The target is a glutathione S-transferase domain protein from Actinomycetes: MAAHHCELLAHICGEAEWLAAQASSAHTPPSLEEVGFIHLSAPRQVHVPANLLYAGRDDLVLLLVEPGRIEAPIRWEQGVPPAADGSLFPHLYGPLPCAAVRGARPYRPGPDGAFAPLEL

The starting binder is a nanobody, numbered sequentially along its chain: QVQLQESGGGLVQAGGSLRLSCAASGYTVSGNYNGWYRQAPGKEREFVAAITPNGIIQYADSVKGRFTISRDNAKNTVYLQMNSLKPEDTAVYYCAAFVPSGDGSWYWGQGTQVTVSS

Co-folded model of the target and the binder:
């Protein structure tokens, strides 16, 4: 039962985008208009889209998202891109309030060029 | 400005083949995520195939063995070869790219209609 699930979720965005979101109280990345949801990940998943989509980027932040502080629905659906093992990803069907972001940290590839899972 | 322009769609009989092309400008297809998605009427857009920045190729289970994604770096173009087409493949096919410059955004083409008649 996920009703009192205390695990944080993760969101990848650019440093500049996070600064802009803080000025406006909510993060509304382009996906929200394009497909109706924001891409989130479980901590153990976040490196999957990072390595598939963000290879070579060193200007990312990883937002730690508390789902209990979000009123919009979160649905676990096939990822974009899908995970090779078929696991589902959380999609947030509304804006991400900055108040739901518990922390933000730089998210950089390691020496081998690969992004690591989020360690909490 | 990133632009993606699909071509090659059309009407084809079941069992037939089509080759879709996606001409890209404003970025280089090599080293970036490029993919094909499709949307049938009344359904959500679904993943079809992709090439990752590191050259890994992915397919949806429904198209494995029938569709082949490729790219021509000299022409800056991504292809989707579609064989053994089924009526269930009828959809608008969109070329997609994820370009990590600036905000790191998805870019989509206008779509090309593929209609597979029985």
């Amino acid at each position: 039962m996920a009703a009192h699930h205390c695990e944080l979720l993760a969101h990848i965005c650019g440093e500049a985008e996070w600064l802009a979101a803080q000025a406006s109280s909510a993060h509304t990345p382009p996906s929200l208009e394009e497909v109706g949801f924001i891409h989130l990940s479980a901590p153990r998943q976040v490196h999957v889209p990072a390595n598939l989509l963000y290879a070579g980027r060193d200007d990312l932040v990883l937002l730690l998202v508390e789902p209990g502080r979000i009123e919009a629905p979160i649905r676990w659906e096939q990822g974009v891109p899908p995970a090779a093992d078929g696991s589902l990803f959380p999609h947030l069907y509304g804006p991400l309030p900055c108040a739901a972001v518990r922390g933000a940290r730089p998210y950089r590839p390691g020496p081998d060029g690969a992004f690591a899972p989020l360690e909490l | 400005q990133v632009q993606l322009q699909e071509s090659g769609g059309g009407l084809v009989q079941a069992g037939g083949s089509l080759r879709l092309s996606c001409a890209a400008s404003g970025y280089t297809v090599s080293g970036n995520y490029n993919g094909w998605y499709r949307q049938a009427p009344g359904k959500e857009r679904e993943f079809v195939a992709a090439i990752t920045p590191n050259g890994i190729i992915q397919y949806a289970d429904s198209v494995k063995g029938r569709f082949t994604i490729s790219r021509d770096n000299a022409k800056n173009t991504v292809y989707l070869q579609m064989n053994s087409l089924k009526p269930e493949d009828t959809a608008v096919y969109y070329c997609a790219a994820f370009v990590p410059s600036g905000d790191g955004s998805w870019y989509w083409g206008q779509g090309t209609q593929v209609t597979v008649s029985s």

The site centers on target Leu52, Leu53 and Tyr54, flanked by the nonpolar Val80, Pro81 and Pro82 and the charged Glu17 and Arg57. The binder meets it mainly through its three CDR loops. All structures and binding outcomes here are computed, not measured. Each trial is compared with the working design, the best so far, and residues belong to the binder unless marked as the target's.

## Trial 1: Phe98 and Asp103

Are F98L and D103Y likely to make the binder stickier?

Result: No, it is predicted to be less sticky. In CDR3, Phe98 rests against target Leu53 and Tyr54, while the Asp103 backbone hydrogen-bonds to target Glu17. The variant has no reliable pose, and neither substitution can be blamed alone.

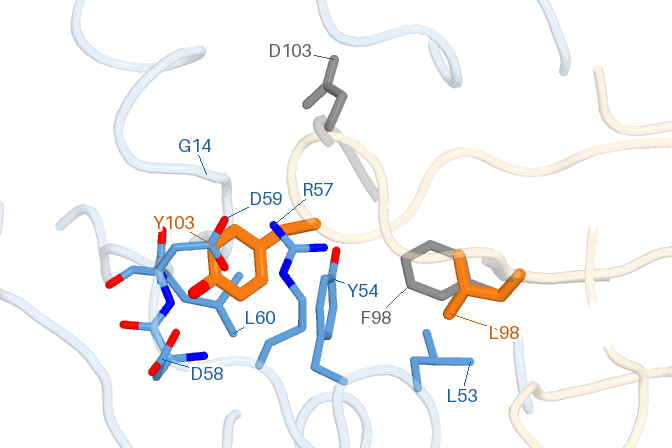
F98L and D103Y overlaid on the earlier pose near target Leu53, Tyr54 and Arg57, with old side chains gray, new ones orange and target residues blue. The close-ups each come from a single predicted structure, whose polar contacts are dashed; the description keeps to bonds found in a majority of the models.

## Trial 2: Trp106

What would you anticipate from W106F?

Result: A decline in predicted binding. Trp106 in CDR3 covers target Leu53, Val80 and Pro81. With phenylalanine, no dependable pose emerges, perhaps because the smaller ring cannot span that nonpolar patch.

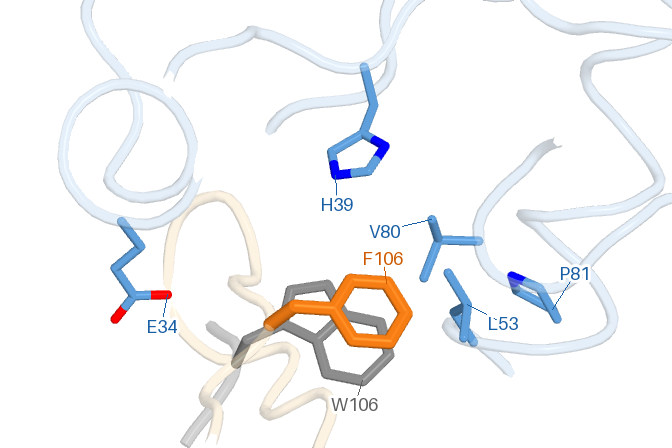
W106F beside target Leu53, Val80 and Pro81.

## Trial 3: Gly104

Does G104Q improve binding?

Result: No, it is a predicted regression. Gly104 has no stable target contact to lose, yet the variant's placement is uncertain. CDR3 may need glycine's flexibility or small size here.

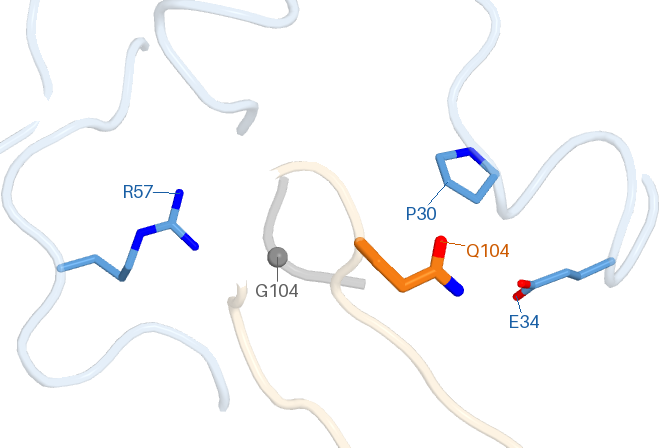
G104Q overlaid on the earlier pose near target Pro30, Glu34 and Arg57.

## Trial 4: Asn54 and Ser105

Would binding suffer with N54L and S105L?

Result: No, it is expected to hold steady. In CDR2, Asn54 only grazes target Ala55, whereas leucine lies against target Ala55 and Ala114. Leu105 firms up serine's faint contact with target Pro30, and Pro53 now reaches target Leu53. The extra packing brings no net benefit, so the starting binder remains the working design.

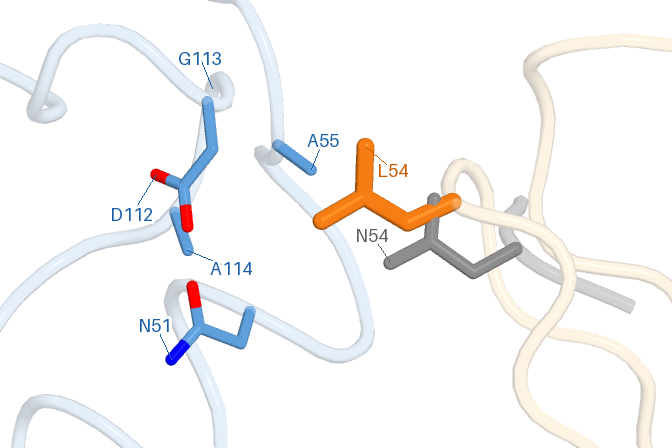
N54L near target Asn51, Ala55 and Ala114.

## Trial 5: Pro53

Is P53A likely to make the binder stickier?

Result: Yes, it is predicted to be much stickier. Pro53 in CDR2 leans on target Ala55. Alanine instead sits against target Leu53 and forms a backbone-to-backbone hydrogen bond with target Leu52, while Asn54 gains one to the backbone of target Asn51. Proline lacks a backbone NH, so replacing it plausibly lets the loop pair with the target's main chain. P53A joins the working design.

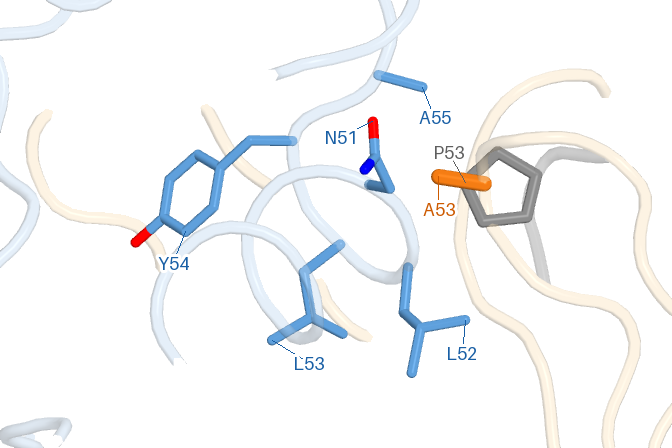
P53A beside target Asn51 through Ala55.

## Trial 6: Thr52

What outcome would you expect from T52A?

Result: An improvement in predicted binding. Both side chains touch target Leu52, so the contacts do not explain the gain. Dropping threonine's branch may let CDR2 settle more comfortably. T52A is carried forward.

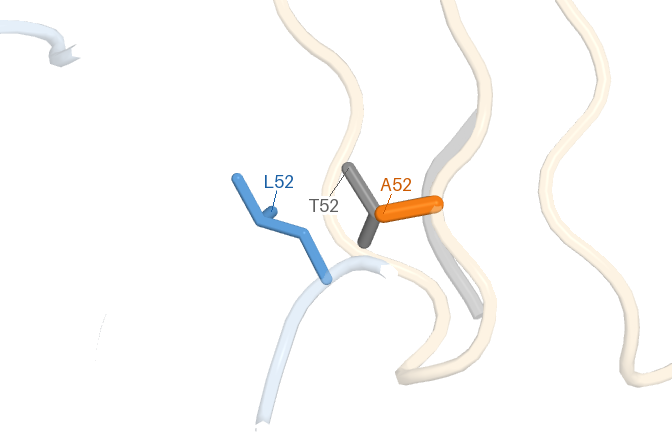
T52A beside target Leu52.

## Trial 7: Ala52 and Ser105

Do A52V and S105L together represent an improvement?

Result: No, a large predicted regression, with no trustworthy pose. Valine restores a threonine-like branch beside target Leu52, and leucine cannot make the hydrogen bond that Ser105 now forms with target Glu34. Either could matter. S105L was tolerated in trial 4, but with a different partner and before that bond appeared.

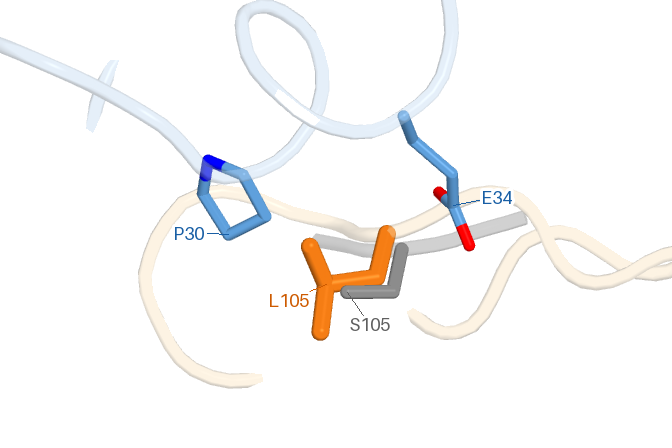
S105L near target Pro30 and Glu34.

## Trial 8: Pro100 and Ser101

Would P100S and S101V hurt binding?

Result: No, modelled binding improves. Ser100 keeps proline's packing against target Tyr54 and its backbone hydrogen bond to target Arg57, and adds a side-chain bond to that arginine. Position 101 only brushes target Arg57 before and after, while Asp103 gains contact with target Cys13. The hydroxyl is a plausible contributor, though the pair does not isolate it. Both substitutions enter the working design.

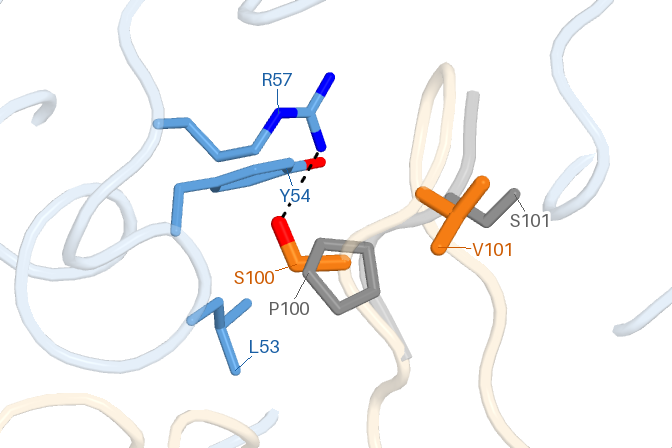
P100S and S101V near target Leu53, Tyr54 and Arg57.

## Trial 9: Phe98

Is F98M likely to make the binder stickier?

Result: No, it is predicted to be far less sticky. Methionine still touches target Leu53 and Tyr54, but Asp103 loses contact with target Cys13. A flat, rigid ring may fit this surface and brace CDR3 better than a flexible chain.

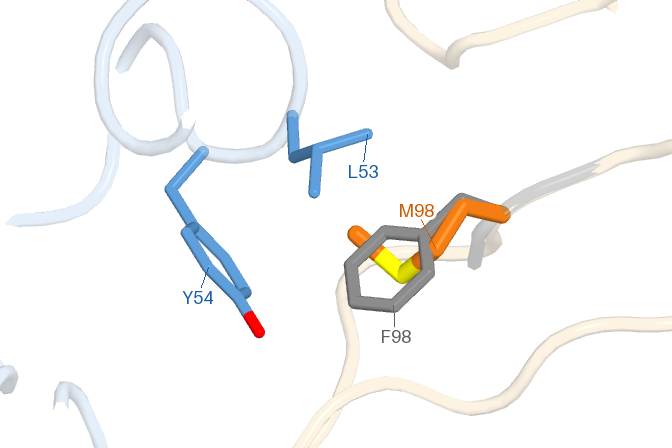
F98M beside target Leu53 and Tyr54.

## Trial 10: Gly102

What would you anticipate from G102D?

Result: A decline in computed binding. Aspartate keeps glycine's backbone hydrogen bond to target Arg57 but presses a negative charge against target Glu17, and Asp103 slips off target Pro29. Repulsion is a likely cost, and any side chain may crowd this turn.

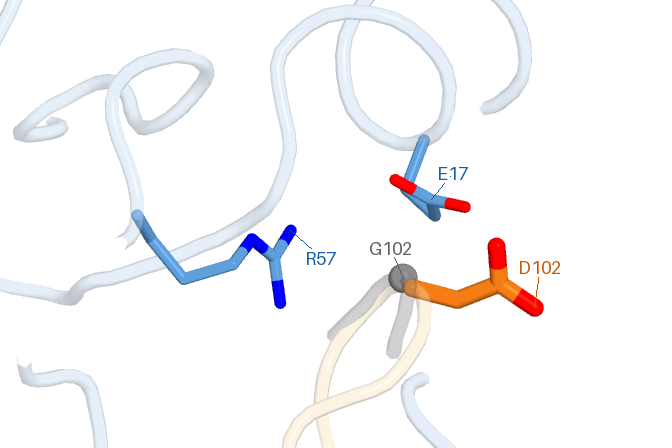
G102D near target Glu17 and Arg57.

## Trial 11: Asp103

Is D103M an improvement?

Result: No, a predicted regression. Asp103 now nestles against target Cys13, Glu17, Pro29 and Pro30, and hydrogen-bonds to the backbone of target Gly14. Methionine removes the like-charge pairing with target Glu17 and keeps a backbone bond to target Tyr54, but loses target Gly14 and Pro29. Aspartate's fit apparently outweighs its awkward charge.

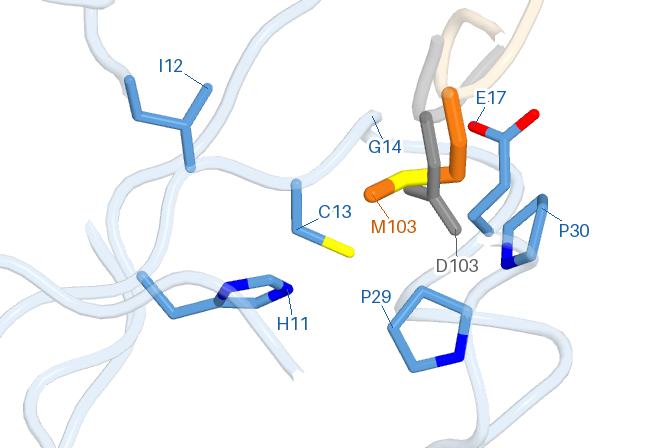
D103M near target Cys13, Gly14, Glu17, Pro29 and Pro30.

## Trial 12: Asp103 and Gly104

Would binding suffer with D103S and G104N?

Result: Yes, it is expected to suffer. Gly104 only skims target Pro30 and Tyr54, whereas asparagine rests on that tyrosine and hydrogen-bonds to target Glu17 and Arg57. But Ser103 holds none of aspartate's contacts, and Gly102 loses its bond to target Arg57. The new bonds seem not to repay those losses.

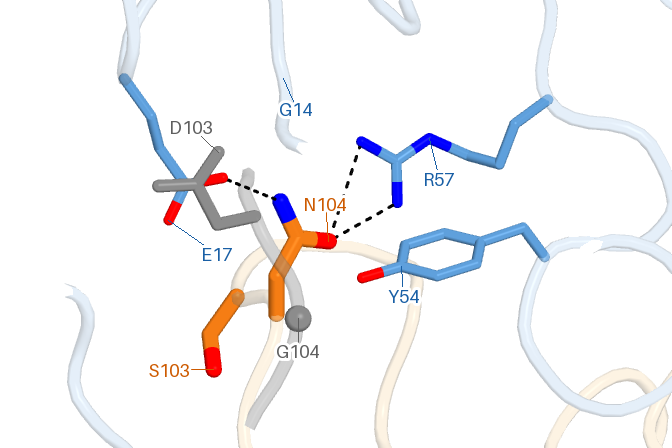
D103S and G104N near target Gly14, Glu17, Tyr54 and Arg57, with the old binder overlaid on the new pose.

## Trial 13: Phe98

Is F98I likely to make the binder stickier?

Result: No, much less sticky by prediction. Isoleucine still meets target Leu53 and Tyr54, but CDR3 rearranges. Val101 moves against target Cys13, Gly14 and Leu60, while Ser100 and Gly102 lose their hydrogen bonds to target Arg57. This again suggests that the ring holds the loop in position.

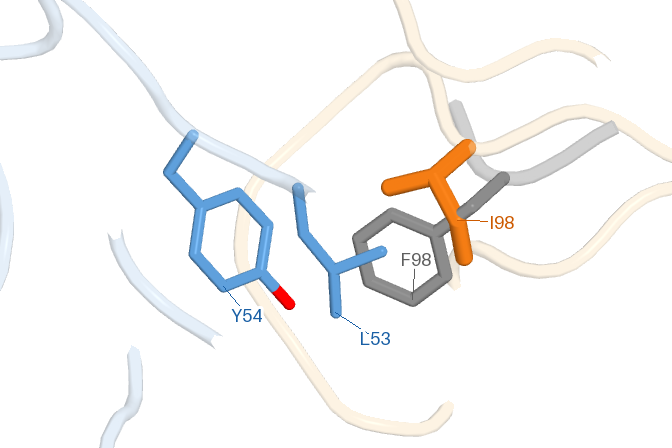
F98I beside target Leu53 and Tyr54.

## Trial 14: Tyr33

What outcome would you expect from Y33D?

Result: A steep decline in predicted binding. Tyr33 in CDR1 lies against target Leu53 and Pro81, and the variant cannot be placed reliably. A short, charged side chain is probably a poor match for that greasy surface.

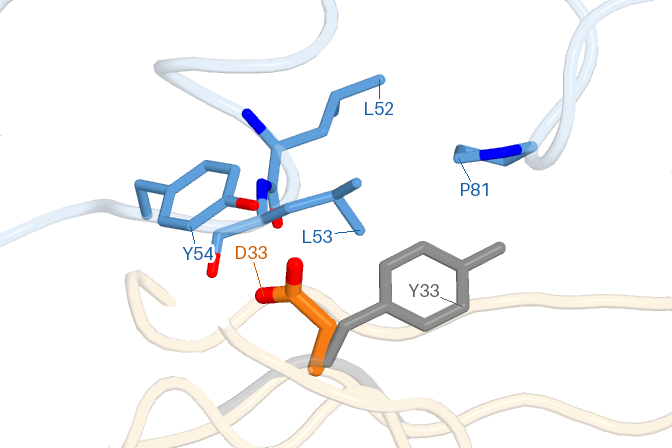
Y33D overlaid on the earlier pose near target Leu53 and Pro81.

## Trial 15: Ser100

Does S100A improve binding?

Result: No, it is a modelled regression. Alanine preserves the contact with target Tyr54 and the backbone bond to target Arg57, losing only the side-chain hydrogen bond. This isolates the hydroxyl and supports its role in trial 8.

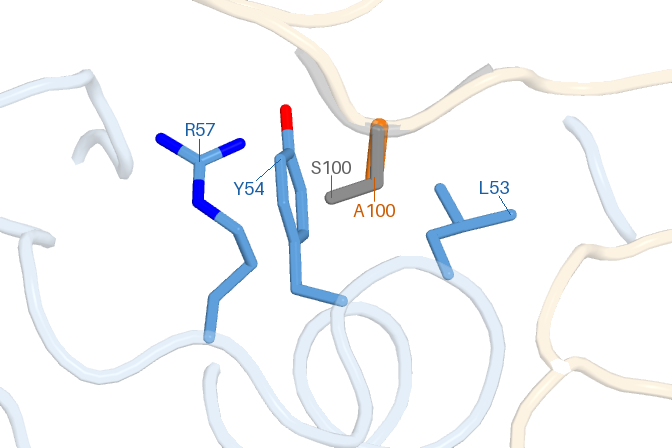
S100A near target Tyr54 and Arg57.

## Trial 16: Ala53 and Gly102

Would binding suffer with A53S and G102K?

Result: Yes, it is predicted to suffer badly. Ser53 retains alanine's contacts and adds hydrogen bonding to the target backbone from Asn51 through Ala55. Lys102, however, loses glycine's bond to target Arg57, and Asp103 disengages from target Cys13, Gly14 and Pro29. The losses cluster in CDR3, which points toward lysine, but neither substitution is tested alone.

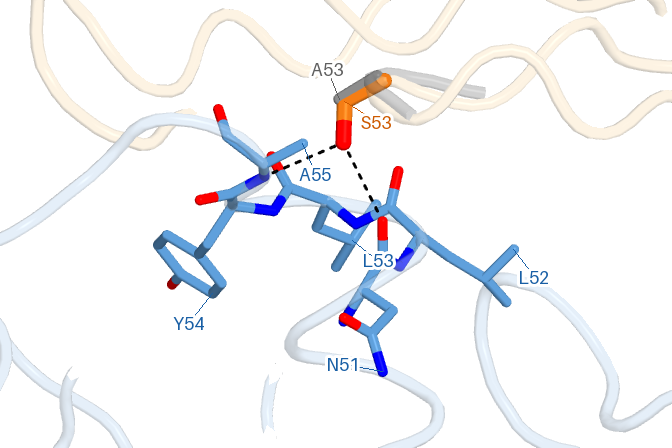
A53S beside target Asn51 through Ala55.

## What this target wants

The best design carries T52A, P53A, P100S and S101V. It has a confidently modelled interface and is predicted to bind far better than the start: QVQLQESGGGLVQAGGSLRLSCAASGYTVSGNYNGWYRQAPGKEREFVAAIAANGIIQYADSVKGRFTISRDNAKNTVYLQMNSLKPEDTAVYYCAAFVSVGDGSWYWGQGTQVTVSS

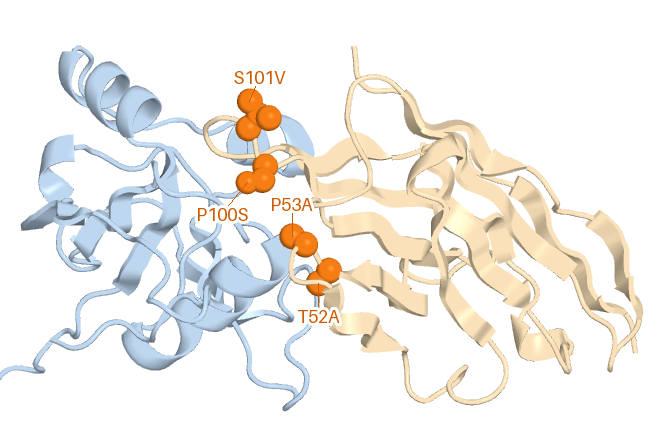
The final complex, with the target pale blue, the binder pale orange and the changed side chains as orange spheres.

The predictions favor an aromatic core around target Leu53: Tyr33, Phe98 and Trp106. Nonpolar character alone is not enough at 98, and a smaller ring falls short at 106. In CDR2, they favor alanine at 52 and 53, with the backbone of 53 free to pair with target Leu52.

In CDR3, they favor a serine hydroxyl at 100 for target Arg57, glycine at 102 and 104, and aspartate at 103 for the backbone of target Gly14, despite nearby target Glu17. They argue against proline at 53, aspartate at 33 or 102, and gaining new contacts at the expense of CDR3's existing hydrogen bonds.